# Side-chain replacements in a minibinder against a DUF465 protein

The target was a DUF465 domain-containing protein from Alphaproteobacteria.

Target sequence: MVAYDEGAEDFYYGGYAMSLEEMIDELKTKHQALEAAIDEQIHRPHPDDIEIASLKKQKLRIKDEIATITNQ

Starting binder sequence: SSAAARIELYLYALELAASDVRDPAARRELLREGRRRARIMARARSASRRTRERVIRAFERVVEALRGHLSPEDRALLVQAARFVLQ

Predicted structure:
Amino acid sequence: MVAYDEGAEDFYYGGYAMSLEEMIDELKTKHQALEAAIDEQIHRPHPDDIEIASLKKQKLRIKDEIATITNQ
Amino acid sequence: SSAAARIELYLYALELAASDVRDPAARRELLREGRRRARIMARARSASRRTRERVIRAFERVVEALRGHLSPEDRALLVQAARFVLQ
Repeated sequence: MVAYDEGAEDFYYGGYAMSLEEMIDELKTKHQALEAAIDEQIHRPHPDDIEIASLKKQKLRIKDEIATITNQ
Repeated sequence: SSAAARIELYLYALELAASDVRDPAARRELLREGRRRARIMARARSASRRTRERVIRAFERVVEALRGHLSPEDRALLVQAARFVLQ
């Protein structure tokens, strides 16, 4: 059963209803993890350029997720 | 509240778009003006539809002035996020 919060909006993320605040926190956490992973790669003696490009592409997907949320 | 969350999402979209701006002066201008516009939009949430439309059009002009520094996708993202604040 979904309890309603009078001041919150519910959105779907990962197949579950989430408040907008929760979705923003998840996006920020994901972004911070990606930044950390990129930073770890670029400081290796032999950075993996393919992995770095993949991580940067995942960062761009965060912008797509924001676009989805705002397009309701 | 939903209002505060929408403004937070806009500010996050602004930070993301700004992080891709190569020119430091343009990046600072985008952040400065985008943050100023957040305050204007917050006040406009309770305003008439005409006023909210005027605020959005003013923001669109800010984004357009920086089109040489922002991808079309980032420009659209910023405008969509601003509209989301004012819905």

Every structure and binding outcome described here was computationally predicted rather than measured.

## Y12G and F84S

The starting design served as the first reference for comparison. Its Y12, on helix 1, lay against target L27, K28, H31 and I66 and hydrogen-bonded to H31, while its F84, on helix 4, touched target F11, L20, I69 and T70. With Y12G and F84S, the binder was predicted to be far weaker than the reference, and the mutant was dropped.

G12 only grazed target K28, and S84 only grazed target T70. Removing two large rings probably left hydrophobic surface uncovered, although the cost of each replacement could not be separated.

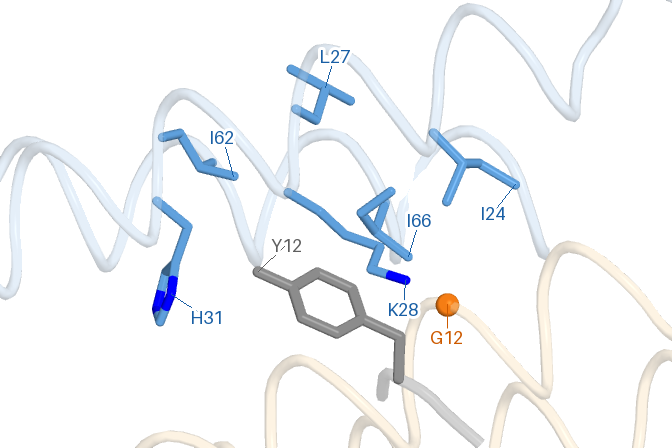
Y12G near target L27, K28, H31 and I66, with the old side chain in gray, the new one in orange and target residues in blue. Dashes in these pictures mark polar contacts in a single prediction; some don't hold up in repeat predictions, and the text doesn't count them.

## L16T and F84E

Binder L16, on helix 1, rested on target H31 and K63, and F84 covered the patch around target L20 and I69. Predicted affinity with L16T and F84E showed a steep decline from the reference, so neither was kept.

The mutant could not be placed reliably on the target, leaving its contacts unknown. Threonine is shorter than leucine and less suited to a helix, and glutamate would bring a charge to a largely nonpolar patch. Either could have contributed.

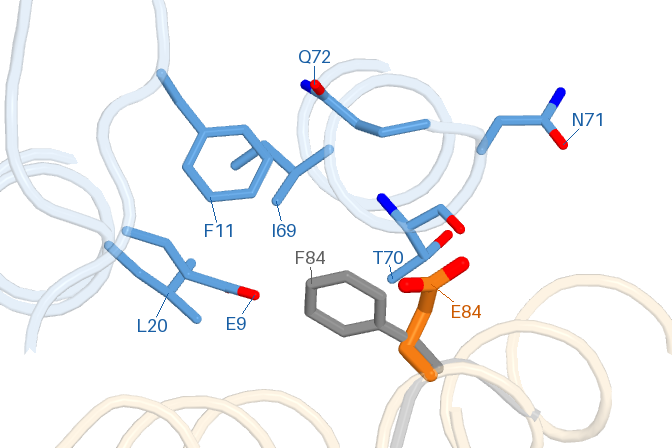
F84E, overlaid on the reference pose, near target F11, L20, I69 and T70.

## D74Q and F84S

Both replacements fell on binder helix 4, where D74 formed a salt bridge with target K63 and F84 met target F11, L20, I69 and T70. Put simply, the pair was predicted to make the binder stick far less tightly, and the reference stood.

No dependable bound arrangement emerged. Losing a charge pair and an aromatic contact together may have loosened both ends of the helix.

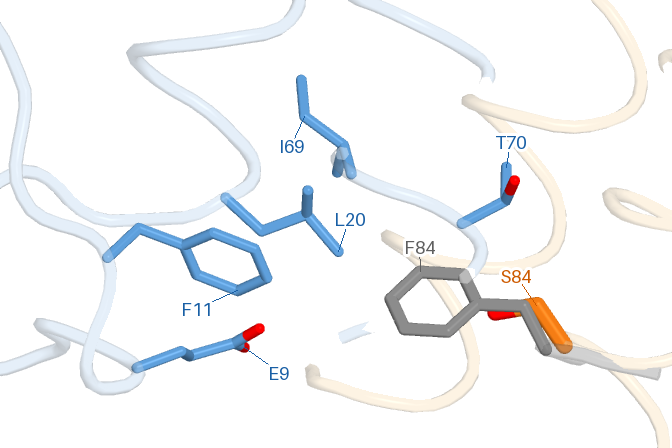
F84S beside target F11, L20, I69 and T70.

## A5Y and L16Q

On binder helix 1, the small A5 sat against target L20 and E21, and L16 against target H31 and K63. Following A5Y and L16Q, the complex showed severely impaired binding in the prediction, and the mutant was discarded.

Its placement was too uncertain for contacts to be read. Tyrosine may have been too bulky for a space occupied by a methyl group, or glutamine too polar to stand in for leucine.

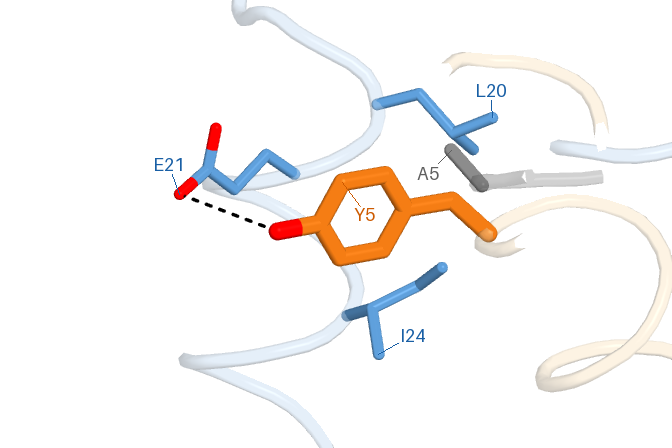
A5Y beside target L20, E21 and I24.

## F84Y

This replacement added a hydroxyl to the binder ring that touched target F11, L20, I69 and T70. Modeling suggested that, upon F84Y, the binder roughly retained its affinity, and the reference kept F84.

Y84 still lay on target I69 and T70 and hydrogen-bonded to target E9, but no longer rested on F11 or L20. The new polar contact may have offset the lost packing.

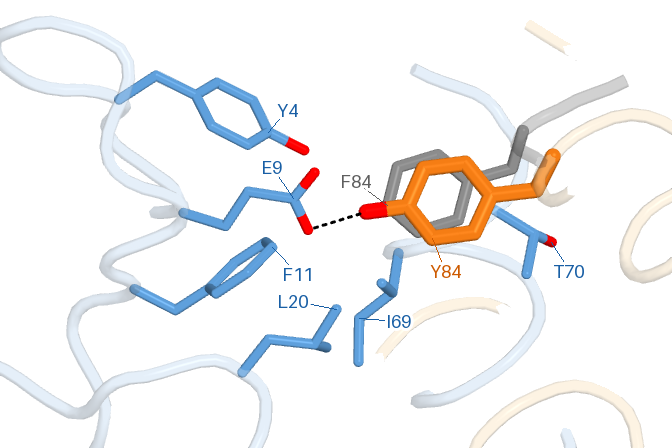
F84Y among target E9, F11, L20, I69 and T70.

## D74E and L77I

Binder D74 paired with target K63, while L77, a turn along helix 4, contacted target K63, I66 and A67. The binder with D74E and L77I was computed to be comparable to the reference and was not carried forward.

E74 preserved the salt bridge. I77 reached only target K63, while binder Q80 gained packing against target T70. Conserving negative charge at one position and nonpolar character at the other apparently sufficed.

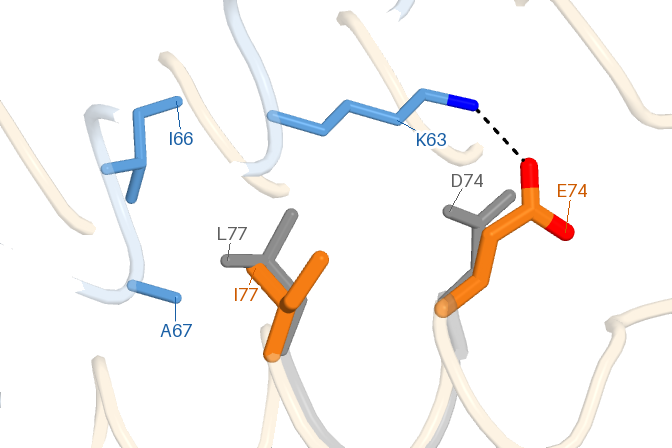
L77I and D74E opposite target K63, I66 and A67.

## R6N and L9Q

On binder helix 1, R6 made a salt bridge with target E9, and L9 nestled among target I24, I66 and I69. Computed affinity with R6N and L9Q fell far below that of the reference, which stayed in place.

The prediction gave no trustworthy binding geometry. A polar amide facing isoleucines was a plausible cause, since it would shed water without finding good hydrogen-bond partners, but the loss of the arginine could also have mattered.

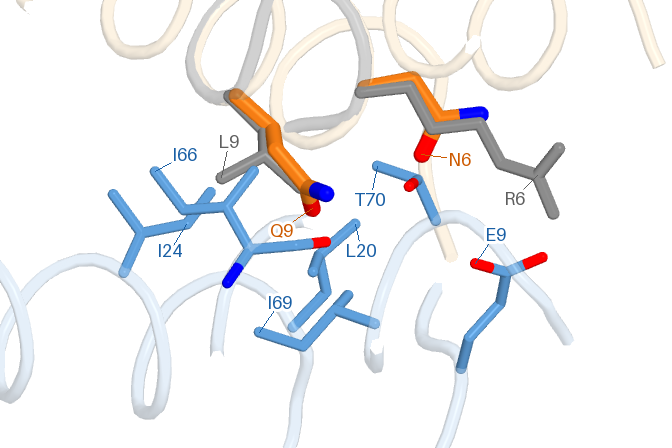
L9Q and R6N, overlaid on the reference pose, near target E9, I24, I66 and I69.

## R75V

Binder R75 lay on helix 4 and had no lasting contact with the target. In short, R75V was expected to leave the binder sticking about as before, and it was not adopted.

V75 did not engage the target consistently either. The change in charge and shape probably mattered little because it fell outside the interface.

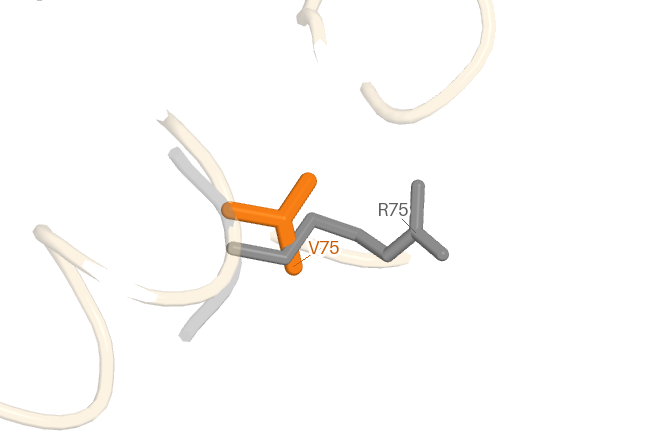
R75V, with no target residue near enough to be drawn.

## D74R

This replacement reversed the charge of binder D74, the salt-bridge partner of target K63. Following D74R, predicted binding was greatly impaired, so the reference kept its aspartate.

The mutant had no well-defined position on the target. Arginine would face a lysine of like charge, so attraction had probably become repulsion. Together with the tolerated glutamate, this single replacement suggested that negative charge mattered here more than exact length.

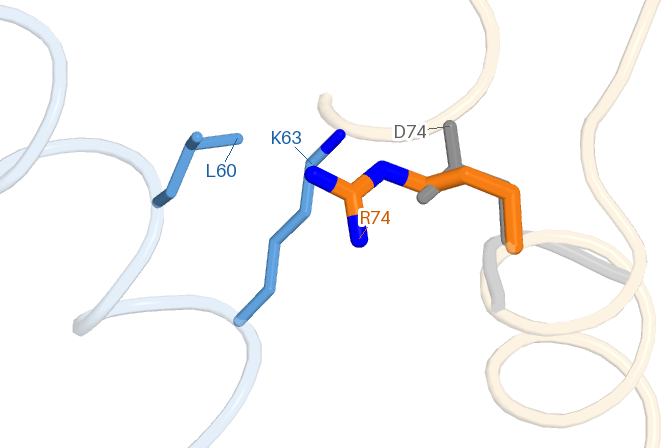
D74R, overlaid on the reference pose, near target L60 and K63.

## A81G

Binder A81, on helix 4, only brushed target T70. Modeling suggested that the binder kept about the same affinity upon A81G, and the reference was unchanged.

G81 remained at the fringe of target T70. Binder Q80 lost its hydrogen bond to that threonine, and binder S2 its packing on target E9, which suggested that neither contact was essential.

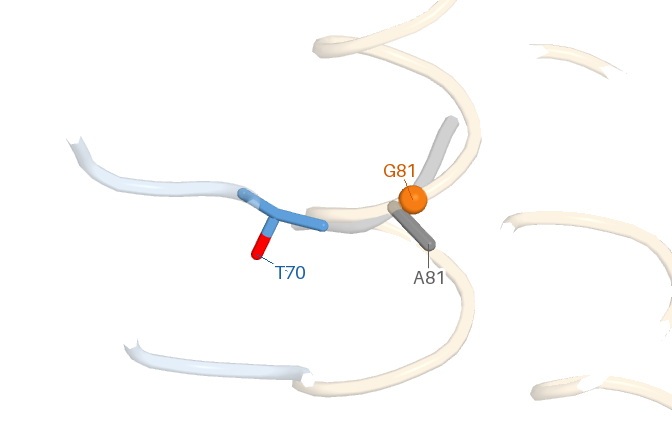
A81G beside target T70.

## A5S

This replacement added a hydroxyl to binder A5, which touched target L20 and E21. The binder with A5S was predicted to be on a par with the reference, and alanine stayed.

S5 kept both contacts and added a hydrogen bond to target E21. Serine was apparently small enough to fit, but a bond that competes with water often brings little net gain.

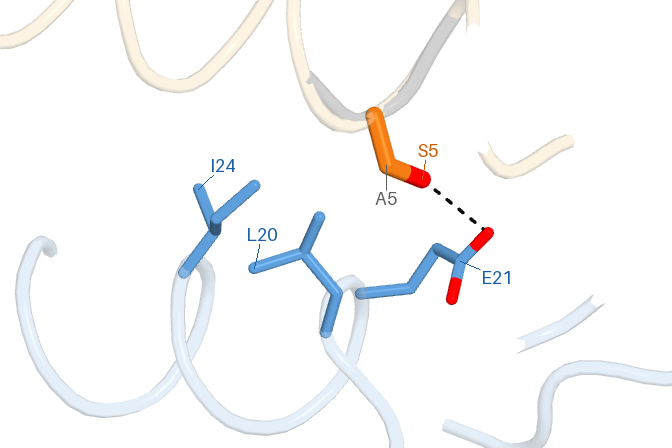
A5S beside target L20, E21 and I24.

## S46G and F84W

Binder S46 lay in a loop without persistent target contacts, whereas F84 touched target F11, L20, I69 and T70. Predicted affinity with S46G and F84W was an improvement over the reference, and this mutant became the new reference.

G46 likewise made no lasting contact, and W84 lay on target L20, I69 and T70. Elsewhere, binder L16 gained packing on target K59 and binder Q80 on target T70, while binder S2 lost its contacts with target E9. The broader tryptophan ring may have covered the nonpolar patch more effectively, but an effect of glycine on the loop could not be excluded.

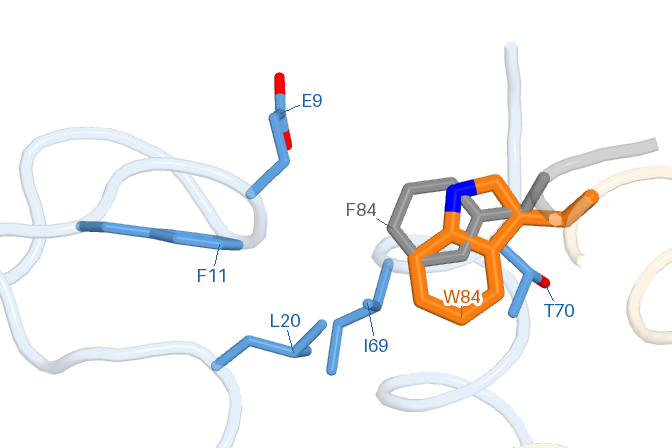
F84W among target F11, L20, I69 and T70.

## L16N

In the new reference, binder L16 lay against target H31, K59 and K63. Put simply, L16N made the binder stick less tightly in the prediction, and leucine was retained.

N16 hydrogen-bonded to target H31 but packed only against K63, and binder E73 came close to the like-charged target D64. Lysines have long hydrocarbon stems, which leucine probably covered better than a polar amide could.

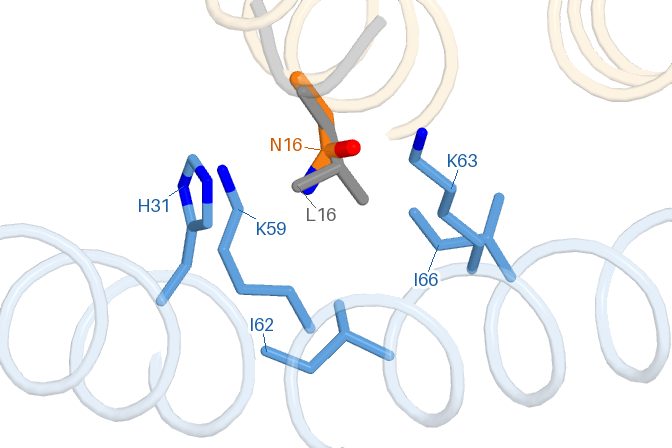
L16N among target H31, K59, I62 and K63.

## D74N and L77Q

Binder D74 leaned on target K63 and paired with its charge, while L77 touched target K63, I66 and A67. Following D74N and L77Q, the modeled complex showed much poorer binding, and the mutant was set aside.

N74 made a hydrogen bond to target K63, and Q77 made one to that residue's backbone. Binder L16 also lost its packing on target K59 and K63. The neutral hydrogen bonds seemed a poor exchange for a salt bridge and nonpolar packing, though neither replacement was tested alone.

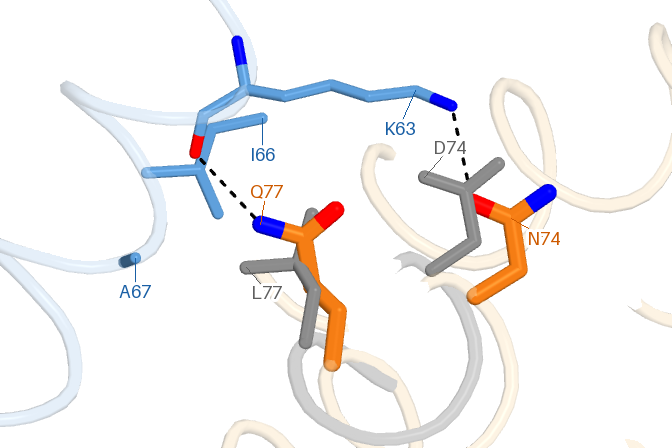
L77Q and D74N opposite target K63, I66 and A67.

## Y12L

Binder Y12 contacted target L27, K28, H31 and I66, with hydrogen bonds to H31 and the backbone of L27. Modeling suggested that, upon Y12L, the binder gained a great deal of affinity, and this mutant became the reference.

L12 kept the packing on target L27, K28 and I66 without either hydrogen bond. Binder A13 now reached target I66, binder S1 gained contacts with target E9, and binder E8 no longer sat near the like-charged target D25. The smaller, still hydrophobic side chain probably let helix 1 settle into a better fit.

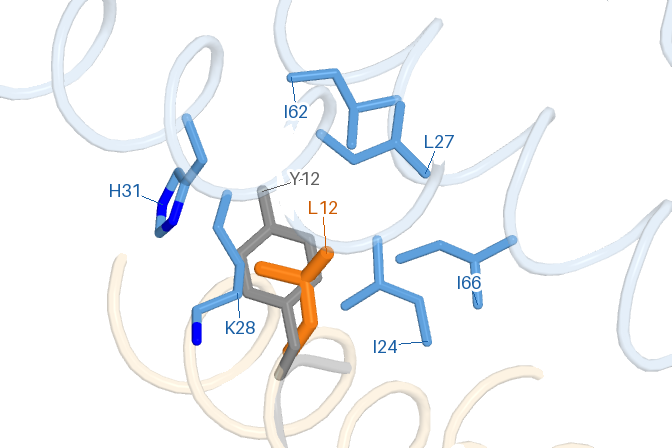
Y12L among target L27, K28, H31 and I66.

## A13M

Binder A13, on helix 1, touched target I66. The binder with A13M was predicted to be about as strong as the reference, so the replacement was not kept.

M13 reached target K63 as well as I66, but binder S1 lost a backbone hydrogen bond to target E9, and binder L9 lost contact with target T70. The gains and losses may have cancelled.

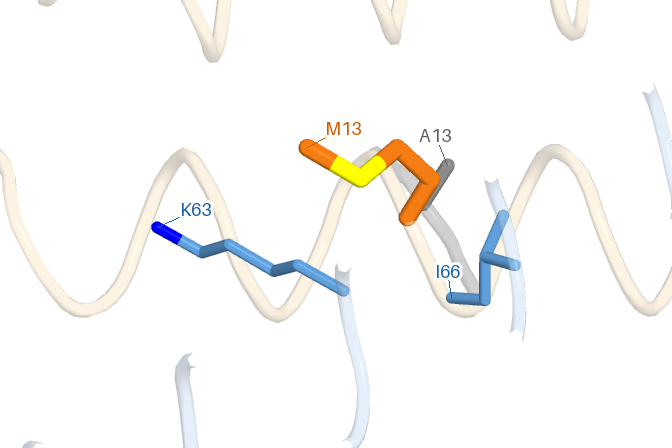
A13M beside target K63 and I66.

## The final design

The best design carried Y12L, S46G and F84W. It was predicted to bind far better than the start, with a confidently modeled interface.

Final binder sequence: SSAAARIELYLLALELAASDVRDPAARRELLREGRRRARIMARARGASRRTRERVIRAFERVVEALRGHLSPEDRALLVQAARWVLQ

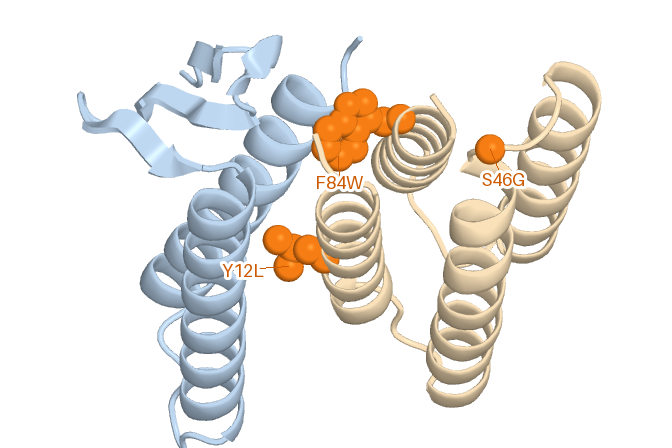
The final complex, with the target in pale blue, the binder in pale orange and the side chains that differ from the start as orange spheres.

## What this target wanted from a binder

The predictions favored a hydrophobic face built from binder helices 1 and 4. On helix 1, L9 met target I24, I66 and I69; L12 met target L27, K28 and I66; and L16 met target H31, K59, I62 and K63. Leucine suited position 12 much better than tyrosine, and position 16 better than asparagine. On helix 4, the favored designs had an aliphatic residue at 77 and an aromatic ring at 84, where tryptophan covered target L20, I69 and T70 in the best design.

Beside this face, the predictions favored an acidic residue at binder position 74, opposite target K63. Binder E8 and D20 also paired with target lysines, though neither was varied. Small side chains fitted position 5, and positions 13, 75 and 81 tolerated the replacements tried.

The predictions argued against a positive charge at 74 and against trading nonpolar packing for hydrogen bonds. Mutants with polar residues at 9 or 77, nonaromatic residues at 84, glycine at 12 or tyrosine at 5 also fared poorly, although each of those results came from paired replacements.